# Shaping a nanobody against glutathione synthetase

The target, a gammaproteobacterial glutathione synthetase sequence: MIKLGIVMDPISSINIKKDTSFAMLQEAQKRGYELHYMEMNDLYLHTGEARARTQTLSVQADKEHWYDFHGEQDIALHDLDVILMRKDPPFDTEYIYATYILERAEVKGTLIVNKPQSLRDCNEKLFTAWFPDLTPSTLVSRQC

The starting binder, a 112-residue nanobody: EVQLVESGGGLVQAGGSLRLSCVASGITISRNLMAWYRQPPGNERDWVATILKSKTEYADSVKGRFTVSRDNAKNTLYLQMNSLEPEDTATYYCWDLQNSIWGQGTLVTVSS

In silico complex, binder last:
């Protein structure tokens, strides 16, 4: 089973009709991936190891109840197969540190979408490649 | 030049088997998330199978009949398709997540 992490803004405050990250979570769940939810402040380094407190997640297309958490765990990020970095700009110092934390997991084999250096360069074209059948209708301009 | 080239498609009777190949050049796919998609005539492209390292996932419609695999020495992705049905008729594409590229596709036609 593929273990997919997502780093995003609070899922409690999204508009599920317009949110591309929600569409990605729905498709990943349909494909049988185990979903691990985390926010920026859940990422940390411990003794040089990239770690996070994650919530196991399920989602549904219900505007009154679109997600459920099924357990909290503290894991090494390299135990996840894929991590989607979906935190919206601005690209402040906290965001940049998060990309370096994710890079520690990437060197141990975790696939980061997008690559940490591409995130730092504000290249958003690569976000549309994860599920090519969910291509967004609008390209995001680079803002750094 | 970075390229994915599918082959092994053709005409097969229902109940038959085919093995599709996807040869990568200009990139190494051994650590990449690779997938097979298919596009039935007149329809949208549907996900078939995913492979990442030793982990595989399959669409419900193909579980138990199709097997995705990879030969790292040949830089080649495979799709073994068994117990083929007319509904499996489609153009089959391989896809590489890291490079966001498709192959040109190989046509599979399953006759009843």

Numbering runs sequentially along each chain, with no antibody scheme. All structures and binding outcomes here are computational estimates, and none has been measured.

The site combines hydrophobic and aromatic target residues (I2, Y33, L111, W130, P132) with charged R31 and D81 and exposed backbone. The binder's CDR2 lies by I2 and D81, its CDR1 and CDR3 meet W130, and its framework reaches R31 and P132. Each step mutates the working design, the best so far, and is judged against it.

## Step 1: L33P

What happens to binding in the L33P variant?

Prediction: It likely stays about the same. In CDR1, leucine rests against the target's W130. Proline instead meets the target's G109 and L111, with the binder docked differently. The new arrangement offers no clear advantage, so leucine stays.

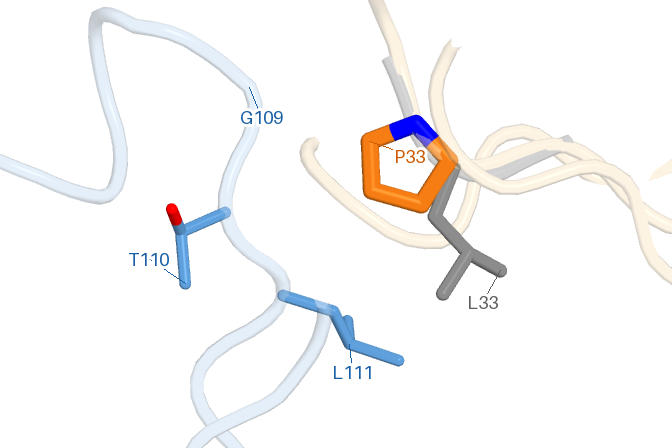
L33P near target G109 and L111, with the old binder laid onto the new pose (old side chain gray, new orange, target residues blue). In every panel, a dashed line is a polar contact in that particular model; a bond that most other predictions lack is treated as absent in the text.

## Step 2: T50W and Q98Y

Are T50W and Q98Y together expected to enhance or reduce affinity?

Prediction: Expected to reduce it. In CDR2, T50 only grazes the target's I2 and Y33, while Q98 in CDR3 leans on its L111. With both made aromatic, no reliable binding mode emerges. Crowding is plausible, but either mutation could be responsible, and neither is kept.

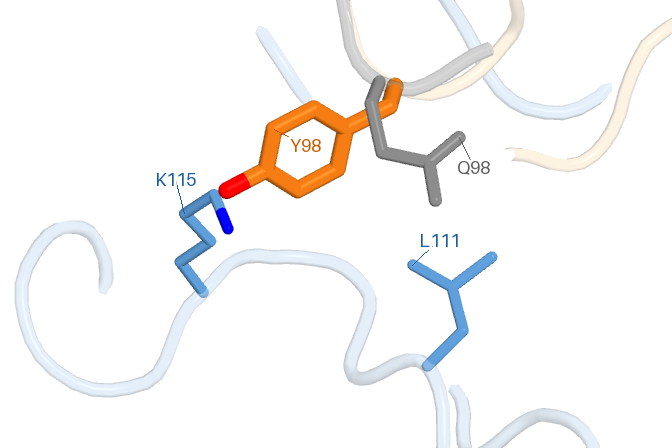
Q98Y near target L111 and K115, with the variant laid onto the earlier pose.

## Step 3: S100F

With S100F, is binding tightened or loosened?

Prediction: Loosened, by the look of it. This CDR3 serine just brushes the target's A129, and phenylalanine leaves the docking uncertain. A light contact does not necessarily mean there is room for a ring. Serine stays.

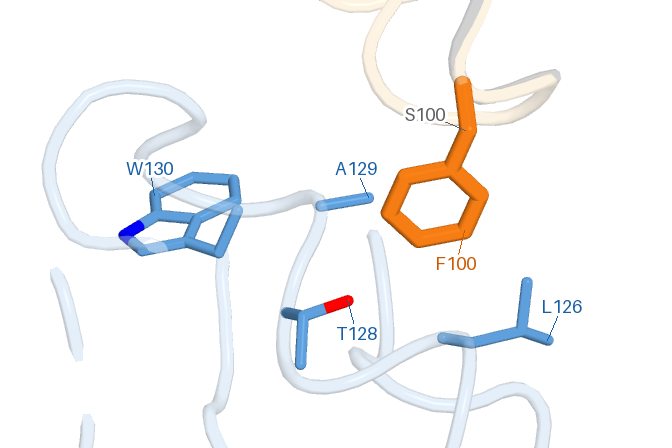
S100F near target L126, A129 and W130, with the variant laid onto the earlier pose.

## Step 4: L52A

Is L52A a gain, a loss or neutral for binding?

Prediction: A loss. L52 in CDR2 lies against the target's D81, and with alanine the binder finds no dependable placement. A lone methyl group may fill too little of this space, so the mutation is dropped.

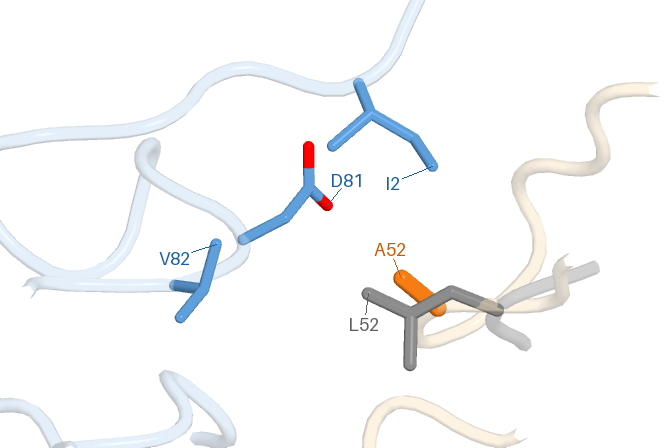
L52A beside target I2, D81 and V82.

## Step 5: E57Y and S100I

What happens to binding with E57Y and S100I?

Prediction: It likely goes down. E57 in CDR2 hydrogen-bonds to the backbone of the target's I2 and touches I2 and Y33, while S100 skims A129. Both replacements are bulkier and less polar, and the complex becomes ill-defined. Their effects cannot be separated, and both are discarded.

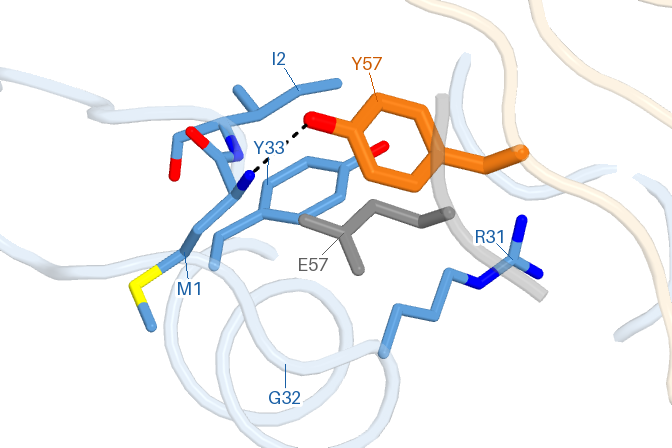
E57Y beside target I2, R31 and Y33.

## Step 6: K53L

Is K53L expected to enhance or reduce affinity?

Prediction: Expected to reduce it. This CDR2 lysine hydrogen-bonds to the backbone of the target's G109, and the leucine variant has no convincing fit. A greasy side chain may sit poorly against polar backbone. Lysine stays.

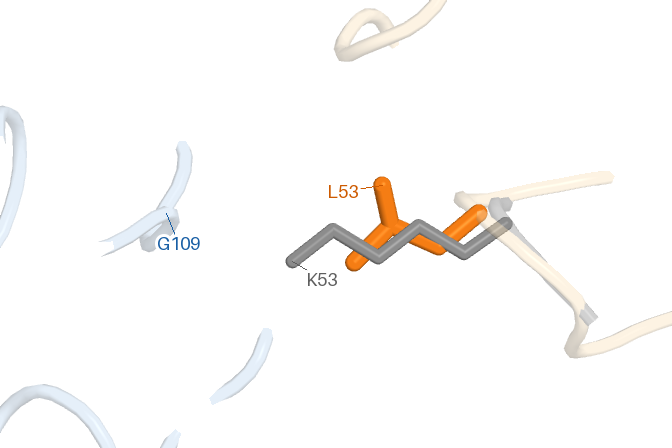
K53L beside target G109.

## Step 7: L52V

Does L52V tighten or loosen binding?

Prediction: It appears to tighten it. Valine keeps leucine's contact with the target's D81 and adds I2. Nearby, the binder's T50 gains a hydrogen bond to target Y33, although binder W95 leaves P132 and Q98 leaves L111.

Since alanine fares worse, smaller is not simply better. Valine probably fills the space while letting CDR2 settle closer. L52V enters the working design.

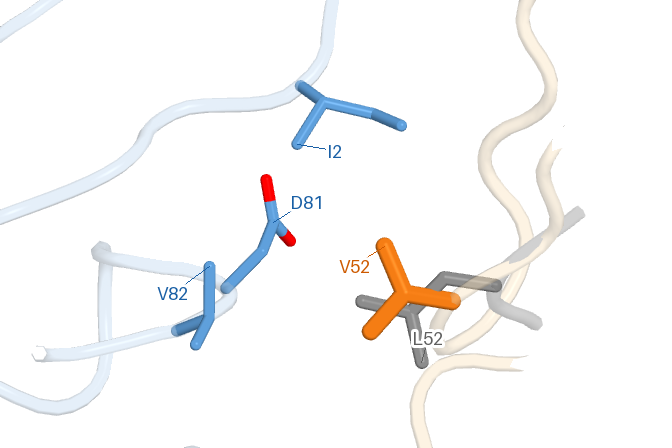
L52V beside target I2, D81 and V82.

## Step 8: L33R

Would you call L33R a gain, a loss or neutral?

Prediction: A large loss. The binder's L33 now only grazes the target's V82 and L111, and arginine yields no credible complex. A long, charged side chain probably suits this hydrophobic patch poorly. It is not kept.

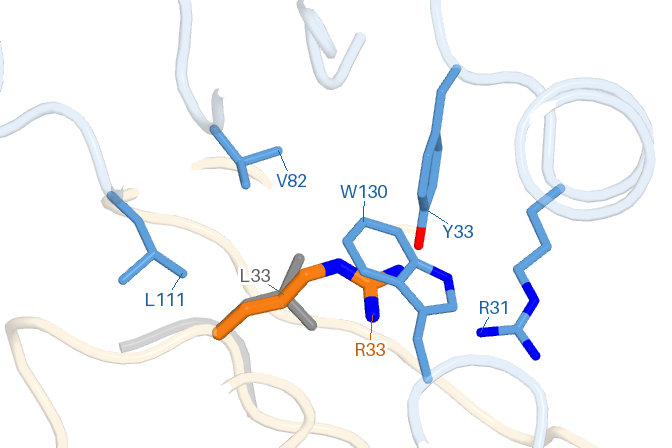
L33R near target V82, L111 and W130, with the variant laid onto the earlier pose.

## Step 9: K55N and E57W

What becomes of binding with K55N and E57W?

Prediction: It likely falls sharply. K55 in CDR2 forms a salt bridge with the target's D81, hydrogen-bonds to the M1 backbone and lies along I2. E57 rests on the target's I2 and Y33.

The variant has no settled placement. Asparagine lacks lysine's charge and reach, and tryptophan adds considerable bulk, so either could be the cause. Both are dropped.

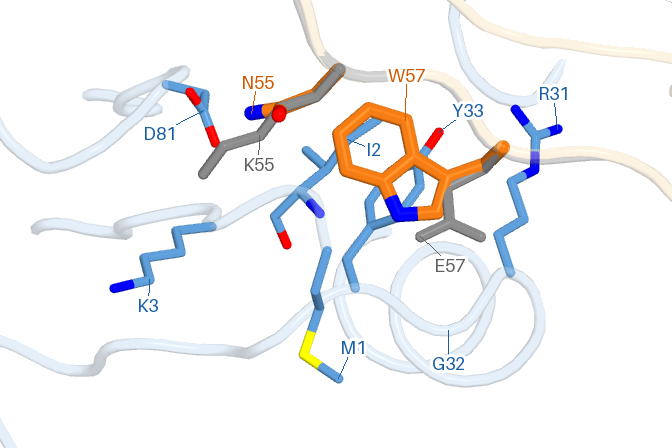
K55N and E57W near target M1, I2, Y33 and D81, with the variant laid onto the earlier pose.

## Step 10: L33F and K53R

Should L33F with K53R enhance or reduce affinity?

Prediction: Expected to enhance it. Where leucine makes only glancing contact, phenylalanine packs against the target's Y33, L111 and W130, a natural setting for an aromatic ring.

In the working design, K53 already pairs with target D81 and hydrogen-bonds to the L80 backbone. Arginine keeps both interactions and also reaches the backbone of H78 and K108. The binder's Q98 regains L111, while its L97 loses V113. The mutations share the credit, and both carry forward.

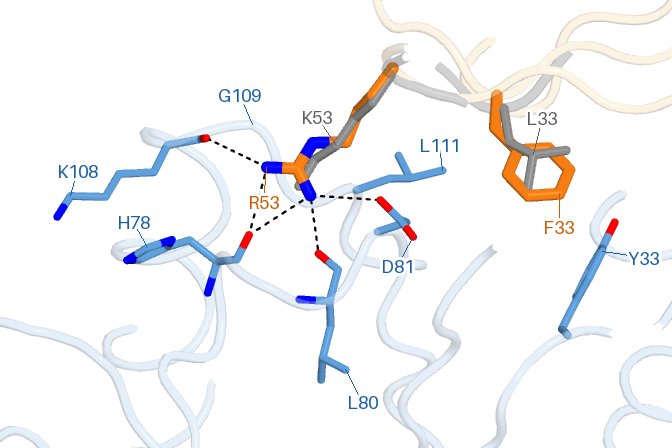
L33F and K53R among target Y33, H78, L80, D81, K108 and L111.

## Step 11: R53G

With R53G, is binding tightened or loosened?

Prediction: Seemingly neither. Glycine gives up arginine's salt bridge and backbone hydrogen bonds and makes no lasting contact. Elsewhere, binder Q98 picks up target K115 and binder W95 loses A129.

Arginine's bonds may barely repay the cost of shedding water and fixing a flexible side chain. With leucine's earlier result, this suggests that an empty position is tolerated better than a greasy one. R53 stays.

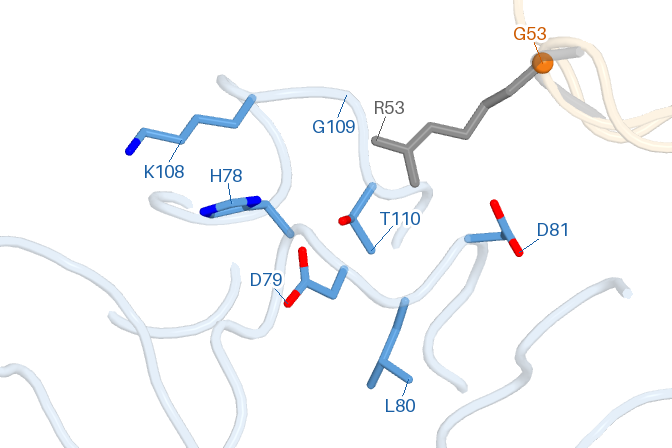
R53G beside target H78, L80, D81 and K108.

## Step 12: Q98I

Is Q98I a gain, a loss or neutral?

Prediction: A loss. Glutamine packs against the target's L111, whereas isoleucine only skims I112 and V113. Its shorter, branched shape may be unable to lie along the same surface, despite being more hydrophobic. Glutamine stays.

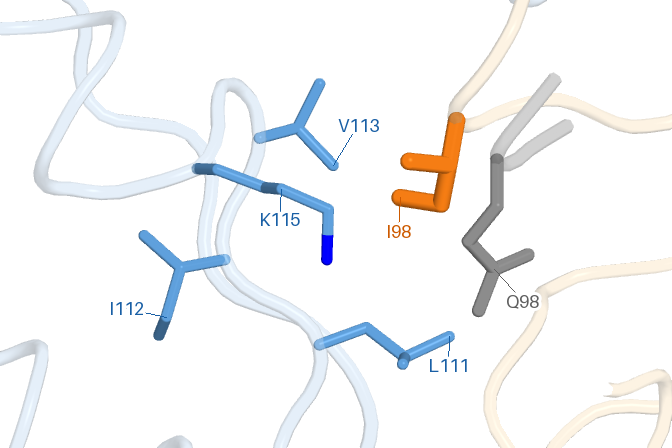
Q98I beside target L111, I112 and V113.

## Step 13: L97I and S100D

What happens to binding with L97I and S100D?

Prediction: It likely drops a long way. In CDR3, L97 contacts the target's L111 and W130, and S100 lightly touches L126 and A129. The variant cannot be placed with confidence. Branching near the backbone could cramp the loop, or aspartate could be costly beside nonpolar residues. Neither is kept.

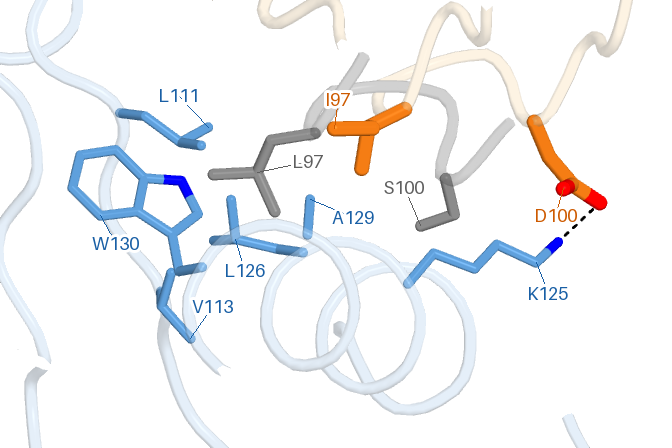
L97I and S100D near target L111, L126, A129 and W130.

## Step 14: R53Y and L97F

Are R53Y and L97F expected to enhance or reduce affinity?

Prediction: Expected to reduce it greatly. One ring replaces the arginine at the target's D81, and another replaces the leucine against L111 and W130. No trustworthy docking results. Because glycine is tolerated at binder position 53, added bulk at either site is a likelier cause than lost arginine bonds. The pair is discarded.

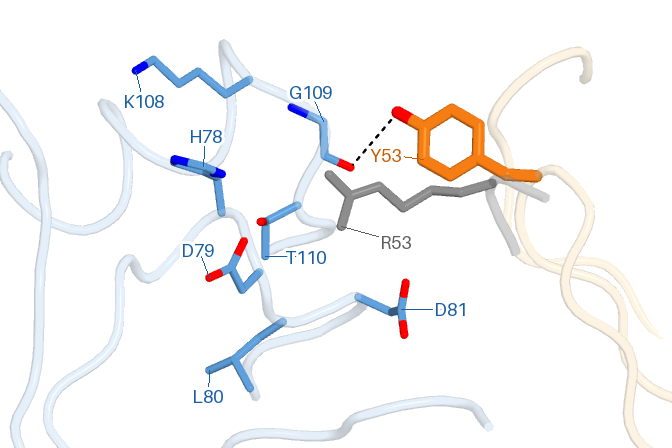
R53Y beside target H78, L80, D81 and K108.

## Step 15: L97I and S100G

Do L97I and S100G tighten or loosen binding?

Prediction: They appear to loosen it. Isoleucine holds on to the target's W130 but loses L111, and glycine gives up serine's faint touch on L126 and A129. The binder's R53 also stops packing against D81.

The setback is smaller than with L97I and S100D, suggesting that aspartate is the poorer choice at position 100. The working design is unchanged.

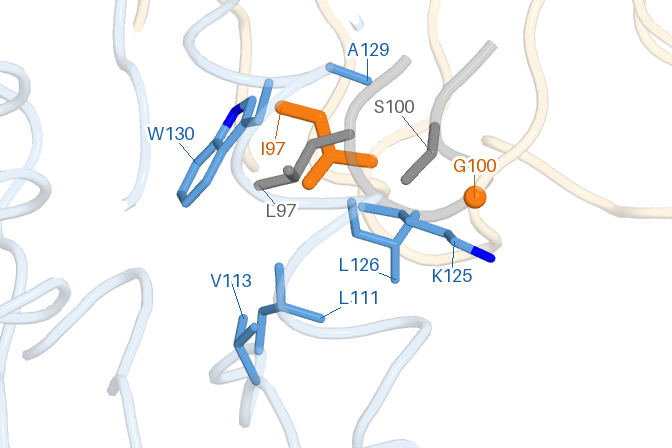
L97I and S100G near target L111, L126, A129 and W130.

## Step 16: L97M

How would you label L97M: gain, loss or neutral?

Prediction: About neutral. Methionine retains the target's W130 and trades L111 for V113 and T128. The flexible side chain seems to rearrange the packing without improving it, so leucine stays.

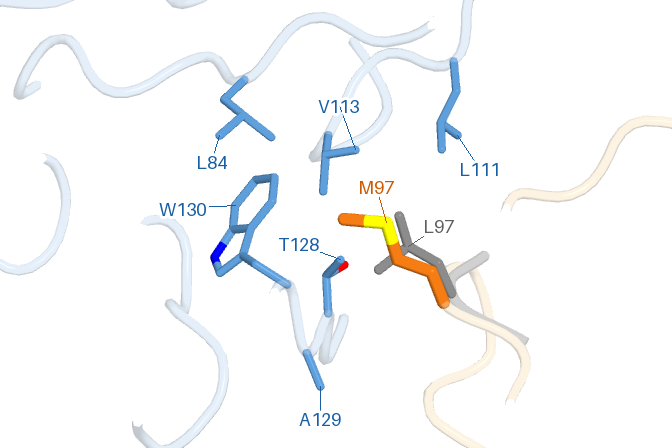
L97M among target L111, V113, T128 and W130.

## Step 17: F33I and E57Y

What becomes of binding with F33I and E57Y?

Prediction: It likely falls steeply. Isoleucine removes the ring that meets the target's Y33, L111 and W130, while tyrosine replaces the glutamate against I2 and Y33. The binder's placement becomes doubtful. Every variant with an aromatic at position 57 fares poorly, but each carries a second mutation, so the cause remains open. Neither is adopted.

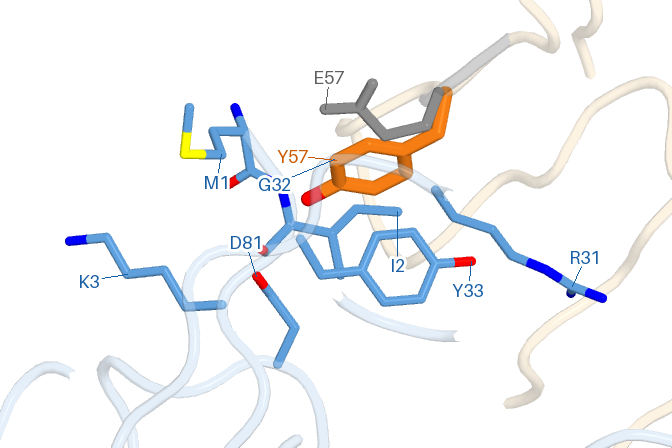
E57Y near target I2, R31 and Y33, with the variant laid onto the earlier pose.

## Step 18: L97G

Is L97G expected to enhance or reduce affinity?

Prediction: Expected to enhance it greatly. Leucine's packing against the target's L111 and W130 disappears, and glycine merely brushes L111. The binder's R53 also loses its packing on D81, but the backbone of neighboring Q98 gains a hydrogen bond to target K115.

The contacts alone hardly explain so large a gain. Glycine may relieve crowding or let CDR3 bend in a way that leucine, isoleucine, methionine and phenylalanine cannot. L97G is kept.

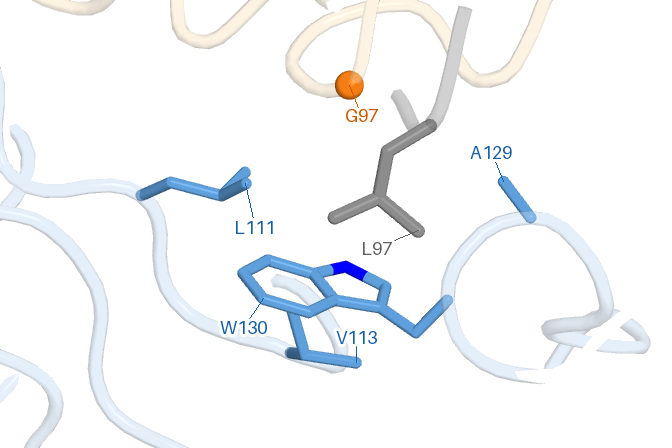
L97G beside target L111, V113 and W130.

## What this target wants

The best design carries L33F, L52V, K53R and L97G, and is predicted to bind far better than the start, with a confidently modelled interface.

Its sequence: EVQLVESGGGLVQAGGSLRLSCVASGITISRNFMAWYRQPPGNERDWVATIVRSKTEYADSVKGRFTVSRDNAKNTLYLQMNSLEPEDTATYYCWDGQNSIWGQGTLVTVSS

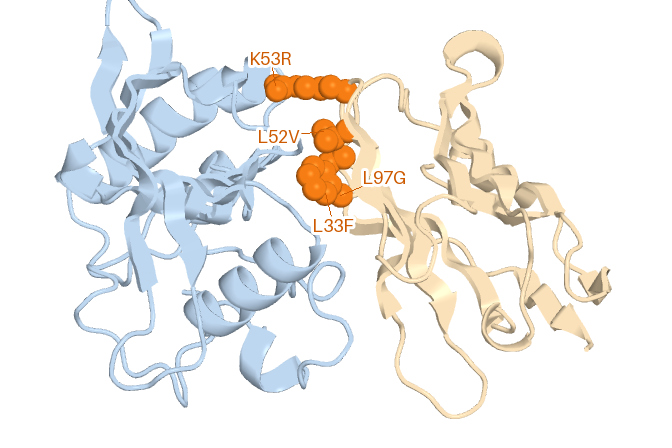
The final complex, with the target pale blue, the binder pale orange and the side chains that differ from the start as orange spheres.

The predictions favor an aromatic ring at binder position 33, among the target's I2, Y33, V82, L111 and W130, although that gain comes paired with K53R. Arginine at position 33 is best avoided.

In CDR2, they favor valine at 52 over leucine or alanine, with T50 hydrogen-bonding to target Y33. K55, paired with target D81, and E57, against target I2 and Y33, are worth retaining, though neither is tested alone. Position 53 accepts arginine or glycine, while leucine is disfavored.

In CDR3, they favor glycine at 97, glutamine at 98 and a small serine at 100. The binder's W95 covers target F127, A129 and W130, while framework Y37 and W47 meet R31 and W102 meets A129. These aromatic contacts are modelled but never probed by mutation.

Beyond position 33, every variant that introduces an aromatic ring is predicted to bind worse. The predictions favor filling that hydrophobic patch and leaving the CDR2 and CDR3 loops room to settle.